Biochemist: The starting design is a nanobody against macrophage migration inhibitory factor, with residues numbered sequentially rather than by an antibody scheme.

Target: MPTFTVCTNVCRDSMPDTLLSDLTKLLAKATGKPAEYIAIHIMPDQMMSFGDSTDPCAVCSLSSIGKIGGPQNKSYSKLLCDYLTKQMNIPANRVYINFHDLNPANVGWNGSTFA

Nanobody: EVQLVESGGGVVQPGGSLRLSCAASGFTFGEFFMEWVRQAPGKGPEWVSSIDDDSDIKLYADSVKGRFTISRDNSKNTLYLQMNSLRPEDTALYYCARGFGFGDDSGFGSFGYSSQGTLVTVSS

Here is the predicted structure of the unmutated complex.
């Protein structure tokens, strides 16, 4: 069930061809969740600012049923910020990642929930 | 203690090839991203390439993409960098570094646990 979203003002043409597959593999390893249940959503070319600047930035969220917590979130932040910096040239200090630990009863999939 | 020992550098003509090696010890090699970083004379360090724990993800700086190939052999605790089509601007001291870890020893790596590096010189 993990979902990862990236909202960024970086152009779509700047995105690596492997972006979606890289993030899927990365999150499967980091969360221990099966890749087939990971959803990635990238929103490039957005009108955004960070600290009153329109320099490259990103606002992200990582939602999961479990595998969200203080020490794990620090690891996710480092891992994902490093990826965004290396592959999209977004400085880590211009990235926010919101983490959401979801109840299985509050996640719908395949006509039911994970409860 | 973490130890990283680089080898394989040398002098080569433009268009030539070299293969760098990094022997790792003192940690669970197969649980970490591994990276190559280079430092040209009079410049700061420049990230070159990264590889994840099982070689599913390989990342390259734009300046080397298509010419360099990162790889690893976890059974030998060894990281490699195959450098083809070398240019004078690739002249630098090359270091390996331990990156992000996935296992129970998760956390932040740092560049150059070894300070030696291996020198690559590309000149006519």
């Amino acid at each position: 069930m993990p979902t990862f979203t990236v909202c960024t003002n970086v152009c779509r043409d700047s995105m690596p061809d492997t972006l979606l597959s890289d993030l899927t593999k990365l999150l499967a390893k980091a969360t221990g969740k099966p890749a087939e249940y990971i959803a990635i959503h990238i929103m490039p070319d957005q009108m955004m600012s960070f600290g009153d600047s329109t320099d490259p930035c990103a606002v992200c969220s990582l939602s999961s049923i479990g595998k969200i917590g203080g020490p794990q979130n620090k690891s996710y932040s480092k891992l994902l910020c490093d990826y965004l910096t290396k592959q999209m040239n977004i400085p880590a200090n211009r990235v926010y990642i919101n983490f959401h630990d979801l109840n299985p009863a509050n996640v719908g999939w395949n006509g039911s929930t994970f409860a | 203690e973490v130890q990283l020992v680089e080898s394989g550098g040398g002098v080569v003509q433009p268009g030539g090839s070299l293969r760098l090696s990094c022997a790792a010890s003192g940690f669970t090699f197969g649980e970490f991203f591994m990276e190559w970083v280079r430092q040209a004379p009079g410049k700061g360090p420049e990230w070159v390439s990264s590889i994840d724990d099982d070689s599913d993800i390989k990342l390259y700086a734009d300046s080397v993409k298509g010419r360099f190939t990162i790889s690893r052999d976890n059974s030998k605790n060894t990281l490699y960098l195959q450098m083809n089509s070398l240019r004078p601007e690739d002249t630098a001291l090359y270091y390996c570094a331990r990156g992000f870890g996935f296992g129970d020893d998760s956390g932040f790596g740092s560049f150059g646990y070894s300070s030696q590096g291996t020198l690559v010189t590309v000149s006519s």

How does it sit?

Structural biologist: Every structure and binding outcome here is computed, not measured. The nanobody lies against target helices. Its CDR2 aspartates D52, D53, D54 and D56 form salt bridges with target K29, while its E35, W47 and S50 surround target K86. Binder F33, I57, L59, F100 and F102 cover a surface that includes target L26, L79 and Y83.

Biochemist: With F33I/D52G/I57W/F102I, is the binder predicted to become less sticky?

Structural biologist: Yes, less sticky in the model. The replacements remove a charge facing target K29 and aromatic rings on target L26 and L79, while enlarging position 57. No reliable pose emerges to show which matters.

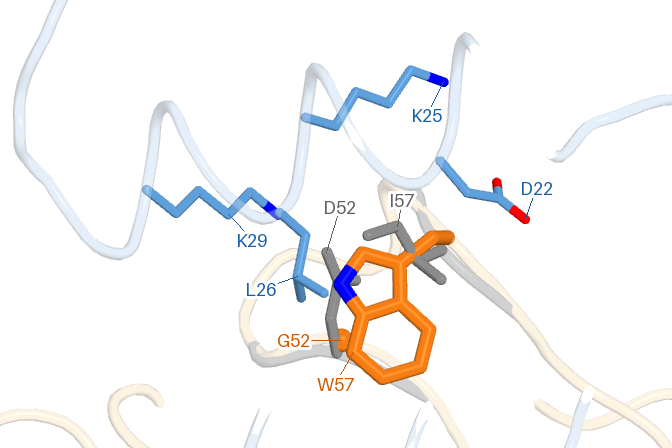
I57W and D52G overlaid on the earlier pose near target D22, K25, L26 and K29, with old side chains gray, new ones orange and target residues blue. Each close-up shows one of several predicted models, with close polar atoms joined by dashes; the text counts only contacts that most of the models share.

Biochemist: Is predicted binding gained or reduced with S106D/F111G?

Structural biologist: Neither; it's about unchanged. Neither position touches the target steadily, before or after, which may explain why losing a ring is tolerated. The starting design remains the incumbent, our best so far.

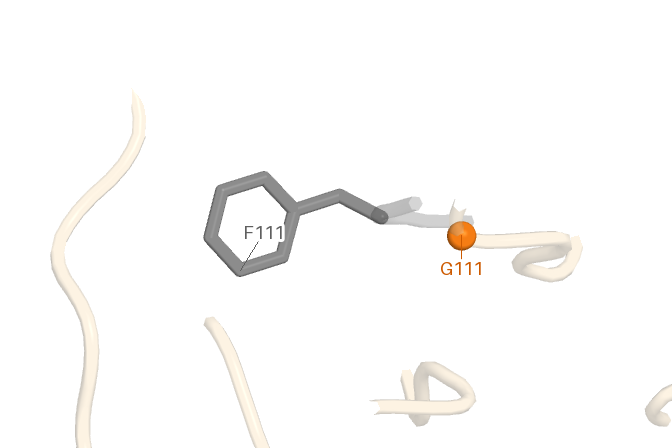
F111G, with the old binder overlaid on the new pose and no target residue close enough to draw.

Biochemist: Does the E35I/D54E variant retain less predicted affinity than the incumbent?

Structural biologist: Yes, far less. Isoleucine cannot make the salt bridge from CDR1's E35 to target K86, and glutamate lengthens an acid facing target K29. I suspect the lost charge, but the pose is uncertain.

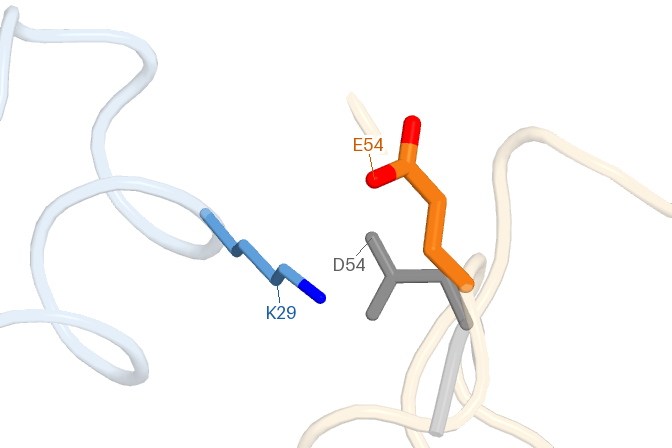
D54E beside target K29.

Biochemist: Does E35L/S50G/D52E/I57G make the modelled binder less sticky?

Structural biologist: Yes, much less. It removes both the salt bridge partner and the hydrogen-bonding serine at target K86, plus the side chain resting on target K25 and L26. The glycines may also loosen CDR2, though no dependable pose confirms that.

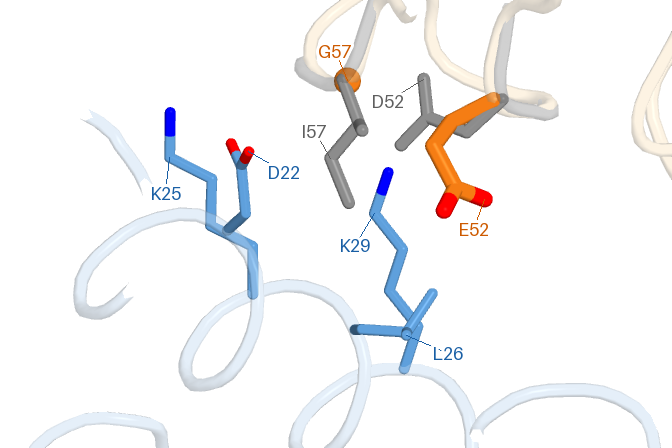
D52E and I57G on the earlier pose, near target D22, K25, L26 and K29.

Biochemist: Is binding gained or reduced with D54A/D56N/I57V/S106G?

Structural biologist: Reduced, the prediction says. Acids that paired with target K29 become neutral, and valine offers less surface to target K25 and L26. Weaker charge attraction is plausible, but the placement is unresolved.

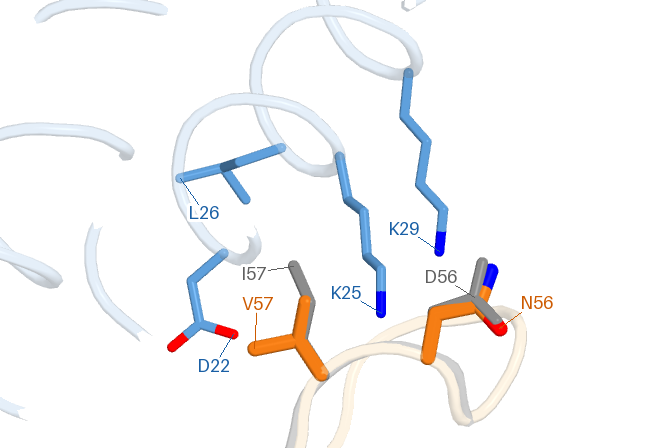
I57V and D56N on the earlier pose, near target D22, K25, L26 and K29.

Biochemist: Does S50E/D52S/I57V/F100W retain less affinity?

Structural biologist: Yes, far less is predicted, with no trustworthy pose. Glutamate might crowd the site around target K86, serine drops a charge facing target K29, and tryptophan may fit poorly where F100 meets target S75 and L79.

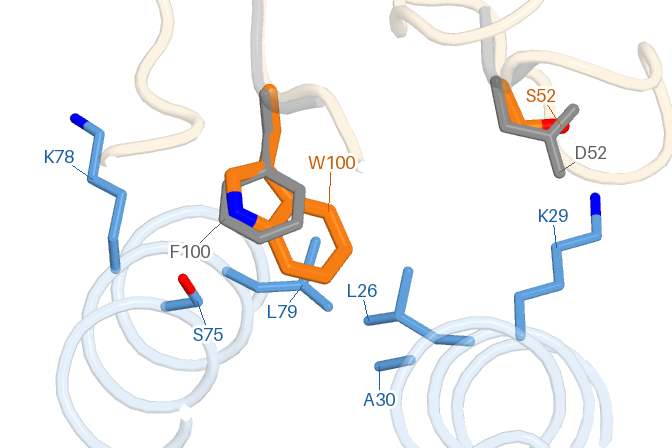
F100W and D52S on the earlier pose, near target L26, K29, A30, S75, K78 and L79.

Biochemist: With D56W/I57W/L59W/F100D, does the binder become less sticky?

Structural biologist: Yes, far less, as modelled. Bulky rings replace CDR2 residues lying against target K29, L26 and Y83, and a charge replaces the ring on target L79. Crowding and lost hydrophobic contact are both possible; the pose is unsettled.

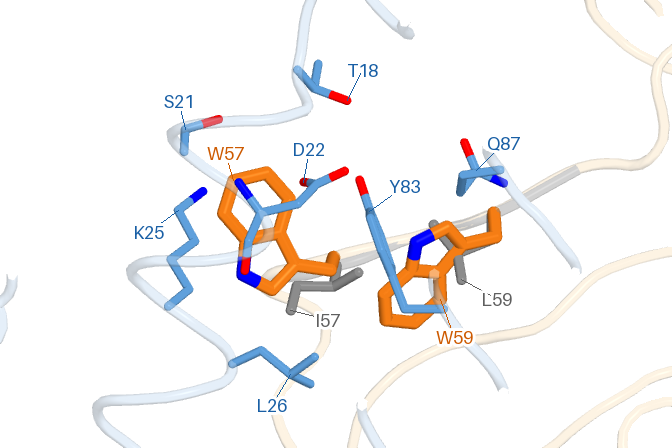
L59W and I57W on the earlier pose, near target T18, S21, D22, K25, L26, Y83 and Q87.

Biochemist: Is binding gained or reduced with G30D/E31K/F33W/S106D?

Structural biologist: Neither; it's predicted to be roughly unchanged. In CDR1, positions 30 and 31 make no steady contact, while 33 trades target L26 for L79, perhaps an even hydrophobic exchange. Binder D106 only grazes target K78.

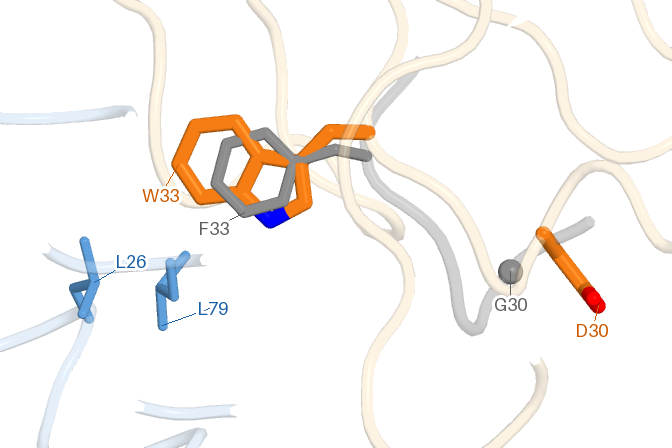
F33W and G30D, with target L26 and L79.

Biochemist: Does I57L/S106D retain less affinity than the incumbent?

Structural biologist: No, its computed affinity is about the same. Leucine keeps the contact with target L26 and exchanges K25 for D22, while binder D56 gains a backbone hydrogen bond to target K25. A similarly sized hydrophobe seems acceptable, but neither replacement is kept.

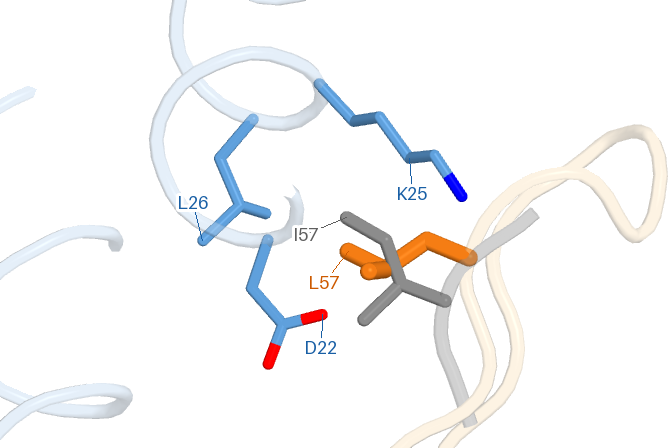
I57L beside target D22, K25 and L26.

Biochemist: Does E35Q/D52E/D54T/L59S make the binder less sticky?

Structural biologist: Yes, the predicted loss is large. Charges facing target K86 and K29 disappear, and serine is a small, polar substitute for the leucine against target Y83 and Q87. Any could contribute, and no clear pose distinguishes them.

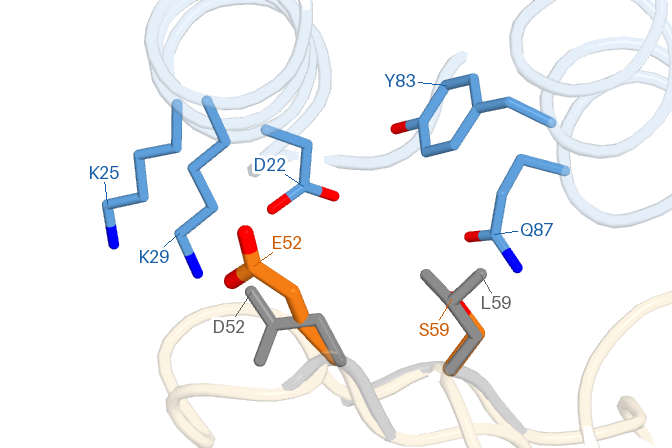
L59S and D52E on the earlier pose, near target D22, K25, K29, Y83 and Q87.

Biochemist: Is binding gained or reduced with S55G/S106D?

Structural biologist: Gained, by a large predicted margin, making this the incumbent. Position 55 in CDR2 has no steady contact either way, and D106 merely brushes target S75. However, binder D52 and D54 gain salt bridges to target K25, and I57 reaches target D22. Glycine may let the loop settle differently. That S106D also appears in variants showing no gain points toward S55G, though nothing isolates it.

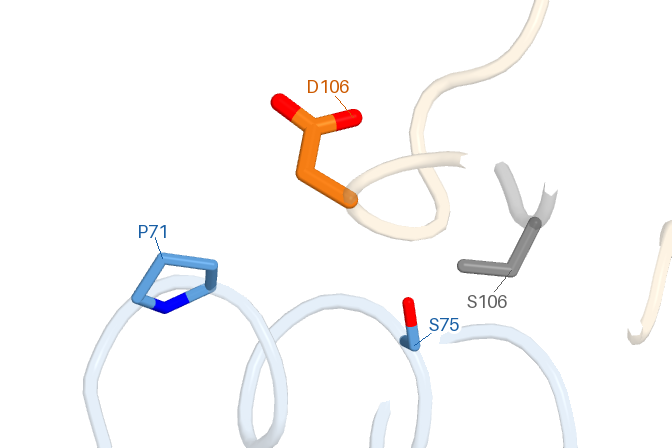
S106D near target P71 and S75, with the old binder overlaid on the new pose.

Biochemist: Does D56P/I57H/F100L/F111Q retain less affinity than this new incumbent?

Structural biologist: Yes, far less by prediction. Proline removes an acid now paired with target K25 and may constrain CDR2. Histidine brings polarity toward target L26, and the rings resting on target K78 go. Without a credible pose, the cause stays open.

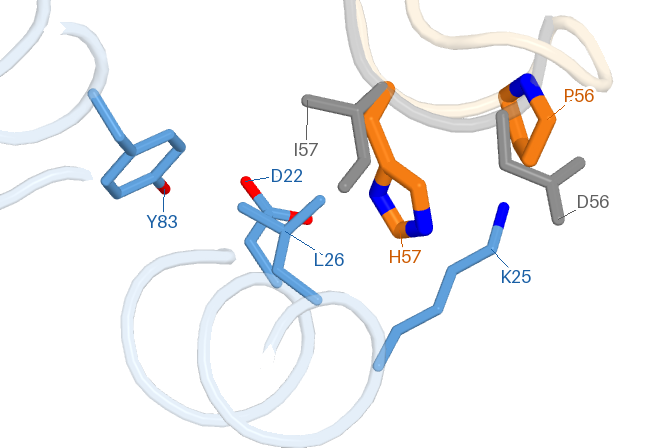
I57H and D56P on the earlier pose, near target D22, K25, L26 and Y83.

Biochemist: With E35Y/F100L, is the binder expected to be less sticky?

Structural biologist: Yes, much less. A bulky neutral ring replaces the acid paired with target K86, while leucine shrinks the side chain against target S75, K78 and L79. The missing salt bridge is a plausible cause, although the geometry is uncertain.

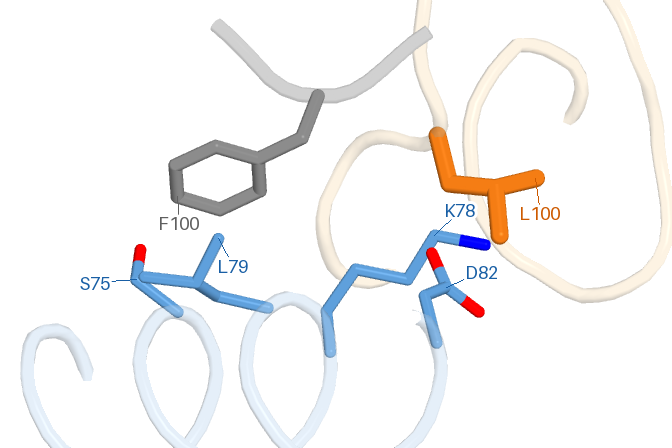
F100L on the earlier pose, near target S75, K78, L79 and D82.

Biochemist: Is binding gained or reduced with L59E/F100I?

Structural biologist: Sharply reduced in the prediction, with no firm placement. Binder L59 nestles against target Y83, K86 and Q87, where burying a charge could be costly despite the nearby lysine. Isoleucine's early branching might also fit poorly against target L79.

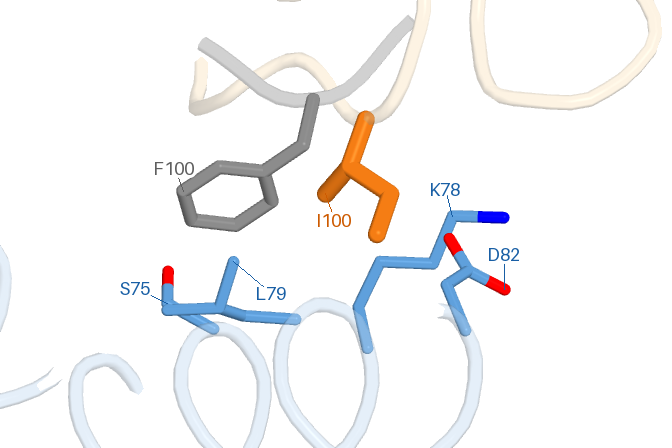
F100I on the earlier pose, near target S75, K78, L79 and D82.

Biochemist: Does E35Q/D53E retain less affinity?

Structural biologist: Yes, far less is computed. Glutamine preserves size but loses the charge facing target K86; glutamate preserves charge but lengthens the reach toward target K29. Either subtle change could matter, and the pose is too doubtful to tell.

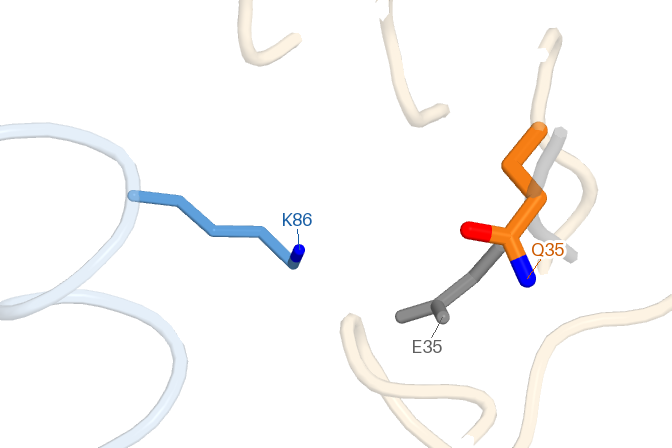
E35Q beside target K86.

Biochemist: With I57L/F100L/F102Y/D105P, does the binder become less sticky?

Structural biologist: No, it is predicted to be stickier and becomes the incumbent. Binder Y102 keeps target K29, A30 and L79, adding L26 and a backbone hydrogen bond to S75. Where D105 skimmed target S75, P105 rests on target P71 and K74, with a backbone hydrogen bond to K78. Binder L100 meets target K78, L79 and D82, and L57 holds target D22 and L26.

The gains apparently outweigh losing the salt bridges from binder D52 and D54 to target K25, and F33's contact with target L26. No replacement earns credit alone, and F100L also occurs in variants that fare badly.

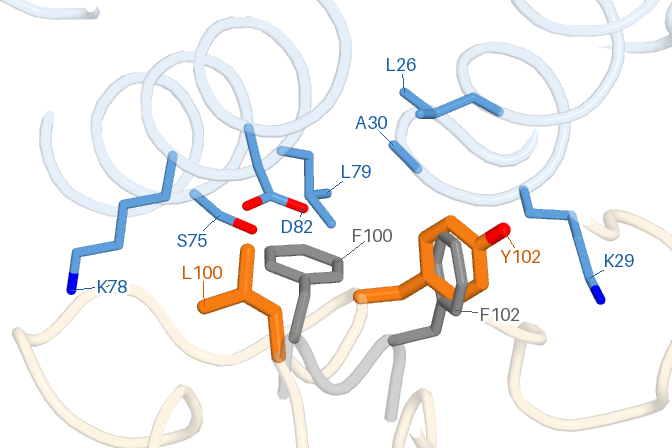
F102Y and F100L near target L26, K29, A30, S75, K78, L79 and D82.

Biochemist: Which design is best overall?

Structural biologist: This one, carrying S55G/I57L/F100L/F102Y/D105P/S106D. Its interface is confidently modelled, and its predicted binding is far better than the start's.

Final sequence: EVQLVESGGGVVQPGGSLRLSCAASGFTFGEFFMEWVRQAPGKGPEWVSSIDDDGDLKLYADSVKGRFTISRDNSKNTLYLQMNSLRPEDTALYYCARGLGYGDPDGFGSFGYSSQGTLVTVSS

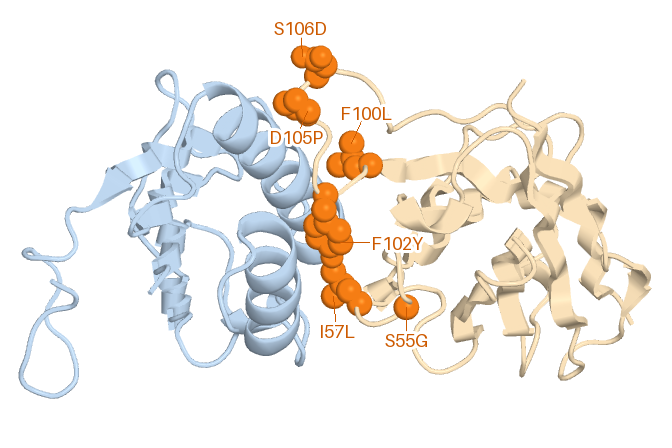
The final complex, with the target pale blue, the binder pale orange and side chains differing from the start as orange spheres.

Biochemist: What does this target want from a binder?

Structural biologist: The predictions favor acids for its lysines and hydrophobic cover for its leucines. Keep binder E35, W47 and S50 around target K86. Although E35 lies near the like-charged target D82, every variant replacing it fares far worse, always alongside other changes. Keep short acids at binder 52 through 54 for target K29, D56 by target K25, and glycine at 55.

They also favor medium aliphatic side chains at binder 57 and 59, aromatics at 33 and 102, and phenylalanine at 100, or leucine when accompanied by L57, Y102 and P105. They disfavor combinations that neutralize the interface acids, load CDR2 with bulky rings, or put charges at 59 or 100.